Mutating a nanobody against a copper(I)-binding protein from Cocleimonas

Target, the Cocleimonas copper(I)-binding protein: MNKNTRMIDAIKRLFWLFVFVSCTVNVMADNSSTISTQQLRVILPPPVATSAAAYGVIENTGNVQDTLINISSDAGMIMLHKSEIIDGMAKMNHVEDYVFEPGAQLILKPMSYHLMFMNINHDVIKQDGEVLVTLEFEKAGKLKINVPVSAE

Starting nanobody, numbered sequentially rather than by an antibody scheme: QVQLVESGGGSVQPGESLRLSCQASGRTFSIDMYAWYRQAPGKQRELVARIGKRGRTSYGDSAWGRFTISRDNTRNTVYLQMTSLNVEDTAVYYCNGMDFGGSEFFGYSQYWGRGTQVTVSS

Here is the predicted structure of the unmutated complex.
């Protein structure tokens, strides 16, 4: 074997070890691993607004069904809502409990499911601010998430 | 377009119970959530309890374990059963109704009753 072949084999062994270590790290989940969130953000409301919305994705990444049963925040009263068009009119409805089957995603977006803040605190919901949101699940318990404010 | 009228307030001694009622009238079908709030002298108005269309309840920290919110849809009435009252429960209690609709910035309406006084003193 020449020097180049031995060096290539050593690099392949180091790459294989790095890949194996990366895979084992990715398998290690924390105590909140059954529920994950992606791209959560509070949309900066107009200065005179009394409500605001948050969008993003909430996912059950676990193998056990769970239910979102309560939401709270330091920025105002917060609830899960669903917007619908009924007879040409927009109507928002409060969703009391939301069941997450294993692997299910709840996509929060305009004119659909969203987190609605009411009686908002504009000292918290401000440009470049963060909002503390607590999601309470029957099984996963309380998850505290710092949610950035976005102009979007 | 929705009116809320509270009743059942009054003066009681510490440890006693009191039941508040809130009669709703008008377009009550549009109300998605009812709540009780209270405001003690010199304090901010705070949530006591709320109840949704499907009967899901939640409670503020001060009410936990002592108060029960309920509703009677046939009478359009919302109740707050208060037990183990103490002097810190002295406040004006307000009935609130919420109607969700419209945009994410202006998509709700609130309706308030005039309030009913609860006084707890020895």
């Amino acid at each position: 074997m020449n020097k180049n072949t031995r060096m290539i084999d050593a690099i392949k062994r180091l790459f294989w070890l790095f890949v194996f270590v990366s895979c084992t790290v990715n398998v290690m989940a924390d105590n909140s691993s059954t529920i994950s969130t992606q791209q959560l953000r509070v949309i900066l409301p107009p200065p005179v607004a009394t409500s605001a919305a948050a969008y993003g994705v909430i996912e059950n990444t676990g193998n056990v069904q769970d239910t979102l049963i309560n939401i709270s925040s330091d920025a105002g009263m917060i609830m899960l809502h669903k917007s619908e068009i009924i007879d040409g009119m927009a109507k928002m409805n409060h969703v009391e409990d939301y069941v997450f089957e294993p692997g299910a995603q709840l996509i929060l977006k305009p004119m659909s499911y969203h987190l609605m803040f009411m009686n908002i605190n504009h000292d918290v919901i401000k440009q470049d601010g963060e909002v503390l949101v607590t999601l309470e699940f029957e099984k996963a318990g309380k998850l505290k998430i710092n949610v950035p404010v976005s102009a979007e | 377009q929705v009116q809320l009228v509270e009743s059942g307030g009054g003066s009681v001694q510490p440890g006693e119970s009191l039941r508040l009622s809130c009669q709703a009238s008008g377009r009550t079908f549009s109300i998605d959530m009812y709540a009780w709030y209270r405001q003690a002298p010199g304090k901010q108005r705070e949530l006591v309890a709320r109840i949704g269309k499907r009967g899901r309840t939640s409670y503020g920290d001060s009410a936990w374990g002592r108060f029960t919110i309920s509703r009677d849809n046939t009478r359009n009435t919302v109740y707050l059963q208060m037990t183990s009252l103490n002097v810190e429960d002295t406040a004006v209690y307000y009935c609130n109704g919420m109607d969700f609709g419209g945009s994410e910035f202006f998509g709700y309406s609130q309706y308030w009753g005039r309030g009913t006084q609860v006084t707890v003193s020895s």

All structures and outcomes here are computed rather than measured, with each effect judged by comparing predicted interfaces.

1. What do Gly52Thr in CDR2 and Phe106Asp in CDR3 do to the starting nanobody? Prediction: The variant is predicted to bind far more tightly and becomes the working design. The starting nanobody cannot be placed reliably on the target, so there are no earlier contacts to compare. Thr52 now rests against target Glu96 and hydrogen bonds to it, while Asp106 only grazes target Met92 and Met116. A small hydroxyl side chain suits an acidic neighbour, though either mutation could be responsible for the gain.

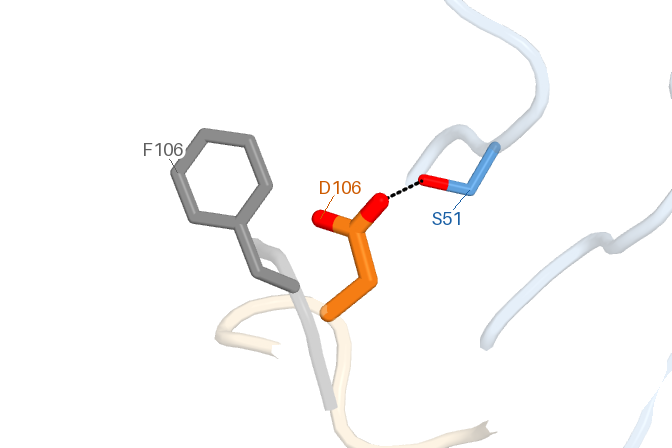
Phe106Asp near target Ser51, with the old binder laid onto the new pose; the old side chain is gray, the new one orange and target residues blue. Here and below, any dashes link polar atoms that lie close in one sampled model; the discussion ignores those that don't recur across predictions.

2. How does the working design respond to Arg50Gly and Thr57Trp, both in CDR2? Prediction: It is expected to bind far more weakly, and neither mutation is kept. Arg50 hydrogen bonds to target Asn70 and the backbone of Ile71, whereas glycine merely brushes target Met77. Trp57 loses the backbone hydrogen bond that Thr57 makes to Asn70, and the salt bridge from binder Arg54 to target Asp97 also goes. CDR2 appears to lose much of its polar anchoring.

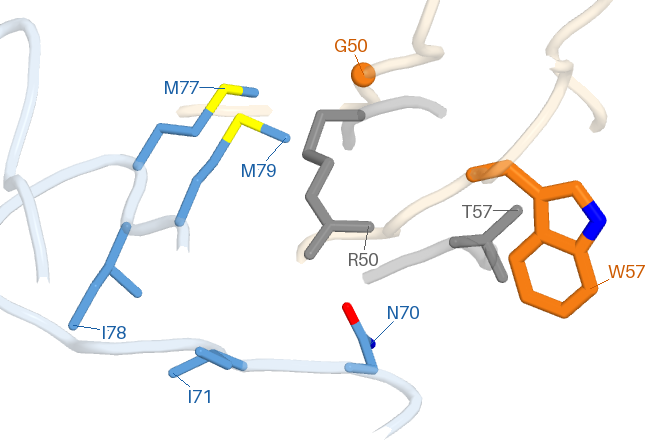
Arg50Gly and Thr57Trp beside target Asn70, Ile71 and Met77.

3. What follows from Met33Ile in CDR1 with Phe100Ile and Asp106Asn in CDR3? Prediction: Modelled binding is about the same, so the working design stands. Ile33 lies against target Met77 and Met79, as methionine does. Ile100 retains the phenylalanine's contacts with target His81 and Met118 but gives up Met79 and His94, while Asn106 settles closer against target Met92. The hydrophobic replacements may preserve enough packing to be tolerated.

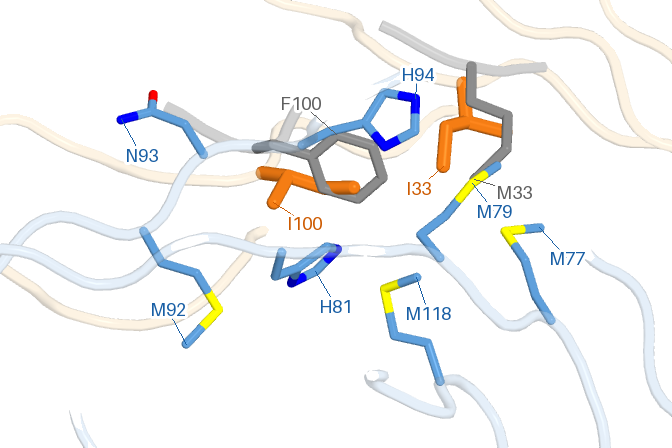
Phe100Ile and Met33Ile among target Met77, Met79, His81, His94 and Met118.

4. Suppose Arg50Glu in CDR2 is combined with Gly107Arg and Tyr108Val in CDR3: what happens? Prediction: This variant is predicted to bind far more weakly and is discarded. It has no dependable pose, leaving only the old contacts as a guide. Glutamate cannot donate Arg50's hydrogen bonds to target Asn70 and Ile71, and valine is probably too short to cover target Met116 and Met118 as Tyr108 does. Arg107 also adds bulk where glycine skims target Met92.

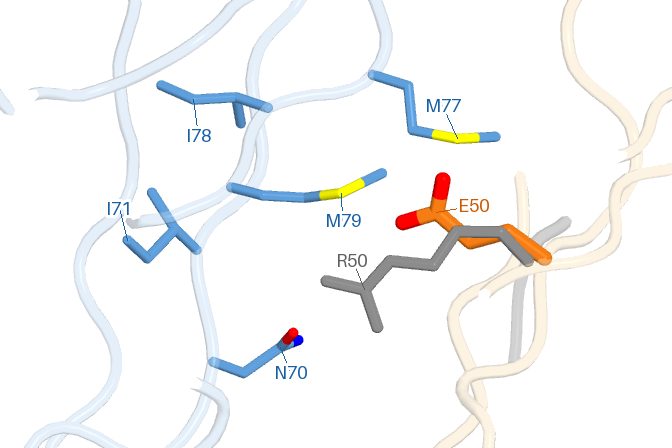
Arg50Glu with target Asn70, Ile71 and Met77.

5. What is the effect of Arg54Ser and Ser58Tyr in CDR2? Prediction: The nanobody is computed to bind far more weakly, so both are dropped. Arg54 lies along target Glu96 and Asp97 and forms a salt bridge with the latter. Serine hydrogen bonds to Glu96 but offers no charge to this acidic patch, a plausible cause of the loss. Tyr58 meets target Asn70, where Ser58 hardly reaches Ser72. The pose also shifts, and binder framework residue Tyr37 leaves target Met77 and Asn119.

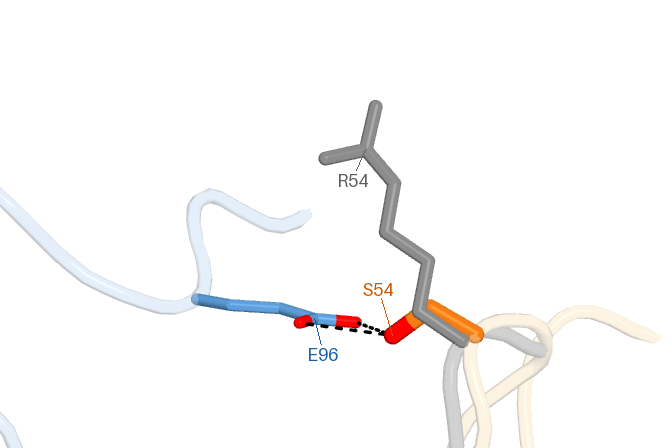
Arg54Ser near target Glu96, with the old binder laid onto the new pose.

6. How do Arg54His and Thr57Tyr in CDR2 fare alongside Tyr108Leu in CDR3? Prediction: Far weaker binding is predicted, and the working design stays. No reliable pose emerges. Histidine is shorter than arginine and mostly neutral, so it is unlikely to sustain the salt bridge to target Asp97. Tyr57 may disturb the backbone hydrogen bond to target Asn70, and Leu108 lacks the ring that covers target Met116 and Met118.

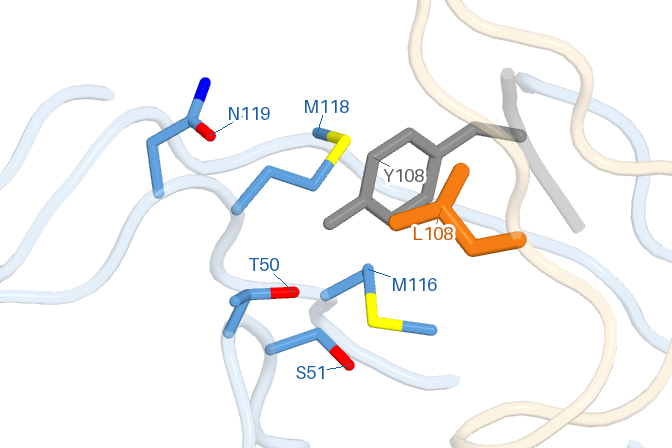
Tyr108Leu with target Thr50, Ser51, Met116, Met118 and Asn119.

7. What about Met33Leu, Arg50Ser and Phe105Asn, one in each CDR? Prediction: The variant is predicted to bind more weakly and is not carried forward. Leu33 preserves the packing against target Met77 and Met79, and neither residue at binder position 105 has a lasting contact. Ser50 touches Met77 but lacks arginine's hydrogen bonds to target Asn70 and Ile71. That is the likeliest cost, and a new salt bridge from binder Arg54 to target Glu96 evidently does not offset it.

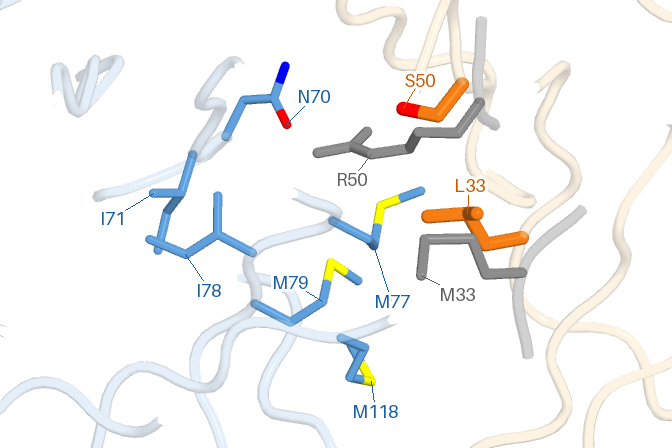
Arg50Ser and Met33Leu beside target Asn70, Ile71, Met77 and Met79.

8. What happens when CDR3 takes Met98Pro, Gly102Ala and Phe105Pro? Prediction: The result is expected to bind more tightly and becomes the working design. Pro98 sits against target Met77 and Met118 as methionine did, Ala102 gains a faint touch on target Lys91, and position 105 still has no stable partner. Binder Tyr37 loses its packing with Met77. These contacts do not explain the gain, although adding prolines and removing a glycine may stiffen the loop in a useful shape.

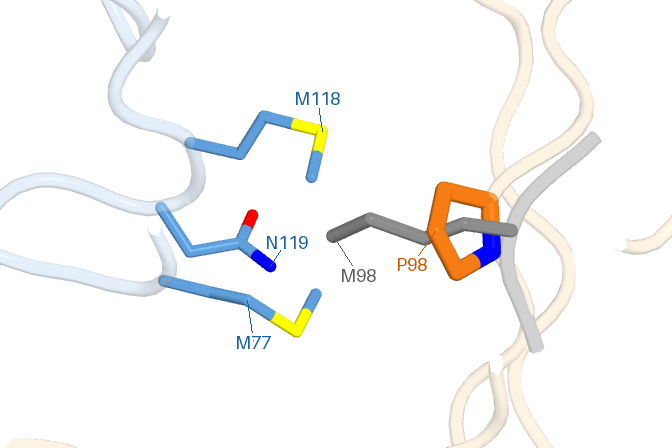
Met98Pro beside target Met77, Met118 and Asn119.

9. Where does Met33Leu in CDR1 lead when joined by Gly101Asp and Gln110Asn in CDR3? Prediction: Tighter binding is predicted, and all three enter the working design. Their own contacts hardly change: Leu33 lies on target Met77 and Met79, Asp101 has no regular partner, and Asn110 keeps the hydrogen bond to target Asn119. The benefit may be indirect. The backbone of binder Lys53 now hydrogen bonds to target Glu96, binder Asn96 bonds to target Asn119, and binder Asp106 meets target Ala49.

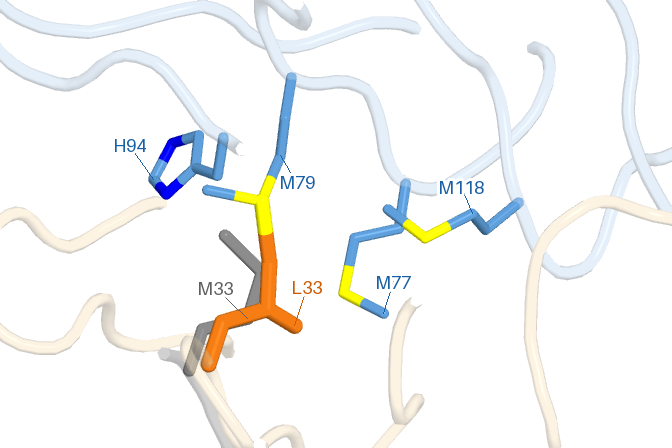
Met33Leu among target Met77, Met79, His94 and Met118.

10. How does binding respond to Ala35Phe in CDR1 with Arg50Ile and Arg56Trp in CDR2? Prediction: The nanobody is modelled to bind far more weakly, and the mutations are set aside. Its position on the target becomes uncertain. Isoleucine cannot reproduce Arg50's hydrogen bonds, and tryptophan removes the charge of Arg56, which lies on target Ile69 and pairs with target Asp97. Phenylalanine may also be too large for the space where Ala35 meets target Met77.

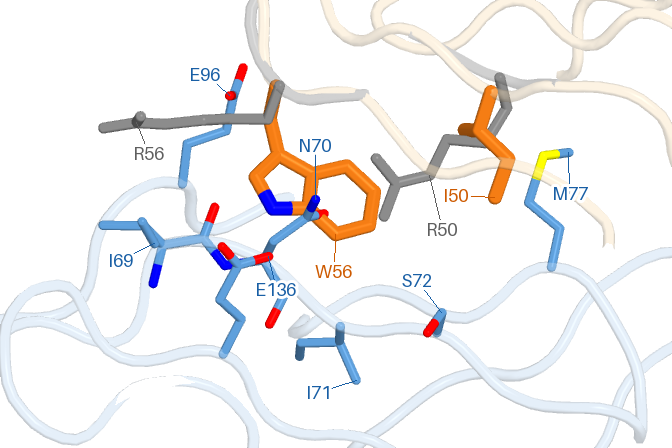
Arg56Trp and Arg50Ile near target Ile69, Asn70, Ile71 and Met77, with the variant laid onto the earlier design's pose.

11. What comes of Lys53Ser in CDR2 with Ala102Gly and Asp106Glu in CDR3? Prediction: This combination is predicted to bind more weakly and is not kept. In the working design, Asp106 fits against target Ala49 and Thr50 and hydrogen bonds to Thr50 and Ser51. Glutamate retains only the backbone bond to Ser51, suggesting that length matters here even when charge is conserved. Gly102 loosens alanine's contact with target Ala90, while Ser53 still hydrogen bonds to target Glu96.

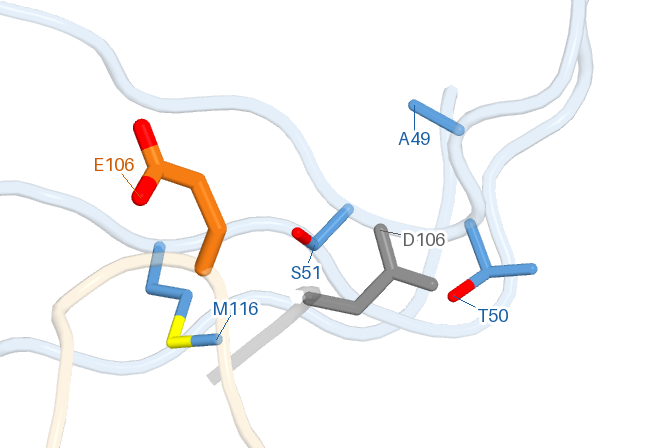
Asp106Glu beside target Ala49, Thr50 and Ser51.

12. What do Ser58Tyr in CDR2 and Phe100Met and Gly107Arg in CDR3 add up to? Prediction: Computed binding is essentially unchanged, and so the working design remains. Met100 holds on to target Met79, His81 and Met118 but not His94 or Met116. Arg107 finds no consistent partner, and binder Asp106 loses its hydrogen bonds to target Thr50. Tyr58 turns a glancing contact with target Ser72 into packing, which may compensate.

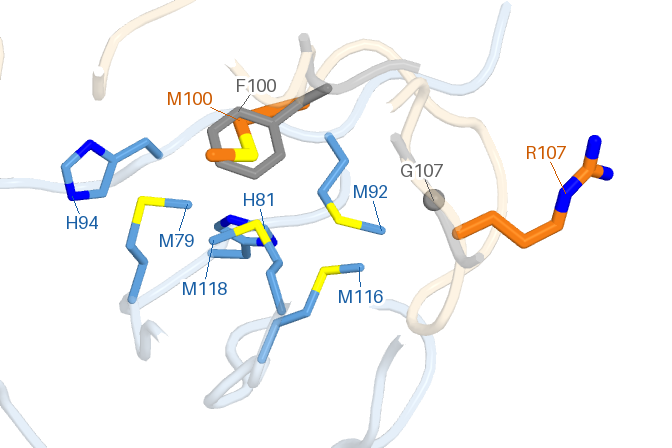
Phe100Met and Gly107Arg with target Met79, His81, Met92, His94, Met116 and Met118.

13. What if Leu33Met in CDR1 and Pro98Met and Ala102Gly in CDR3 restore the starting residues? Prediction: The variant is expected to bind more weakly, so the reversions are rejected. Met33 still covers target Met77 and Met79, and Met98 keeps target Met77 and Met118 while adding Asn119. Gly102, however, scarcely reaches target Ala90, binder Lys53 loses its bond to target Glu96, and binder Phe100 leaves target Met116. The more flexible residues may position the loops less well.

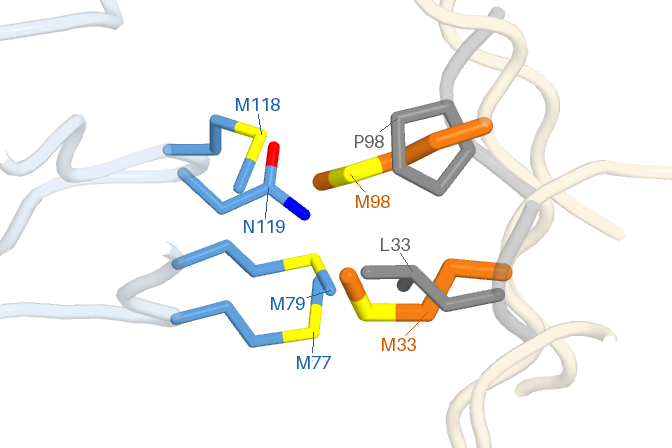
Pro98Met and Leu33Met beside target Met77, Met79, Met118 and Asn119.

14. How does the design fare with Arg56Tyr in CDR2 and Phe100Asn and Asp106Thr in CDR3? Prediction: It is predicted to bind more weakly, and none is retained. Tyr56 stays on target Ile69 but cannot form the salt bridge to Asp97. Asn100 trades broad packing over the target's methionines and histidines for a hydrogen bond to the backbone of target His94, probably a poor exchange. Thr106 gives up target Ala49, Thr50 and Ser51, and binder Thr52 and Lys53 lose their bonds to target Glu96.

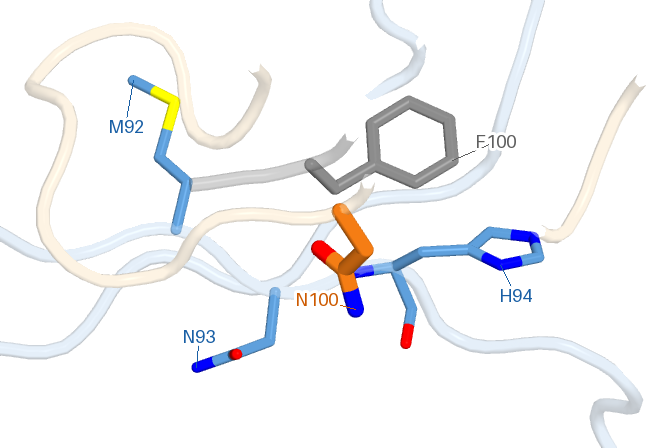
Phe100Asn near target Met92, Asn93 and His94, with the old binder laid onto the new pose.

15. What results from Leu33Phe in CDR1 with Arg50Gly and Arg54Glu in CDR2? Prediction: Binding is modelled as far weaker, and the working design is left as it is. Phe33 keeps leucine's contacts with target Met77 and Met79, but Gly50 forfeits the hydrogen bonds to target Asn70 and Ile71. Glu54 loses the salt bridge to target Asp97 and puts a negative charge near target Glu96, where repulsion is likely. Binder Thr57 also loses its backbone bond to Asn70.

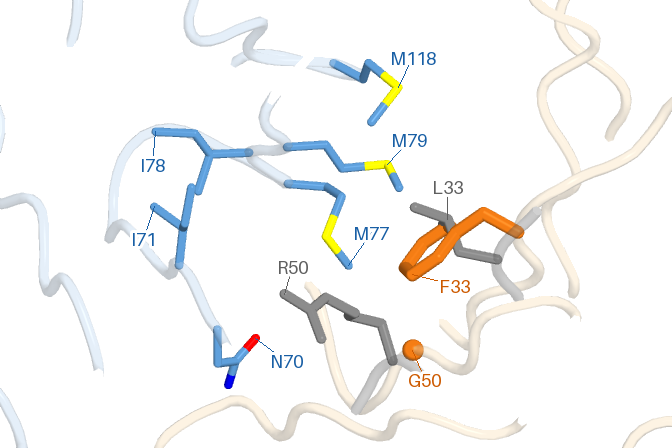
Leu33Phe and Arg50Gly beside target Asn70, Ile71, Met77 and Met79.

The best design overall is variant 9, predicted to bind far more tightly than the start. It carries Met33Leu, Gly52Thr, Met98Pro, Gly101Asp, Gly102Ala, Phe105Pro, Phe106Asp and Gln110Asn.

Final sequence: QVQLVESGGGSVQPGESLRLSCQASGRTFSIDLYAWYRQAPGKQRELVARITKRGRTSYGDSAWGRFTISRDNTRNTVYLQMTSLNVEDTAVYYCNGPDFDASEPDGYSNYWGRGTQVTVSS

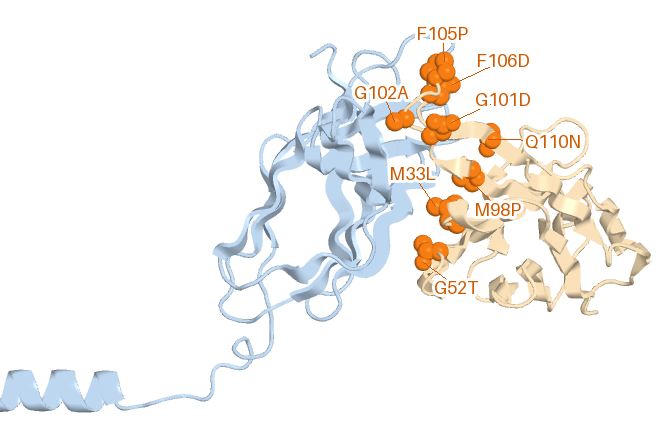
The final complex, with the target pale blue, the binder pale orange and side chains that differ from the start as orange spheres.

What does this target want from a binder? Because the mutations come in groups, each position's role is an inference. In CDR2, the predictions favor Arg50 to hydrogen bond with target Asn70 and Ile71, along with Thr52 and the positive charges of Arg54 and Arg56 facing target Glu96 and Asp97.

Over the target's methionine-rich strands, they favor hydrophobic binder residues: Leu33, a small Ala35, Pro98, Phe100 and Tyr108, with isoleucine or methionine apparently tolerated at position 100. Around that patch, binder Ala102 meets target Ala90, a short Asp106 fits target Thr50 and Ser51, and binder Tyr37, Asn96, Tyr108 and Asn110 hydrogen bond to target Asn119.

The clearest thing to avoid is replacing binder Arg50, Arg54, Arg56 or Tyr108, since every variant that does so is predicted to bind more weakly. The predictions also argue against a negative charge at binder position 54, a small polar residue at 100 and a return to glycine at 102.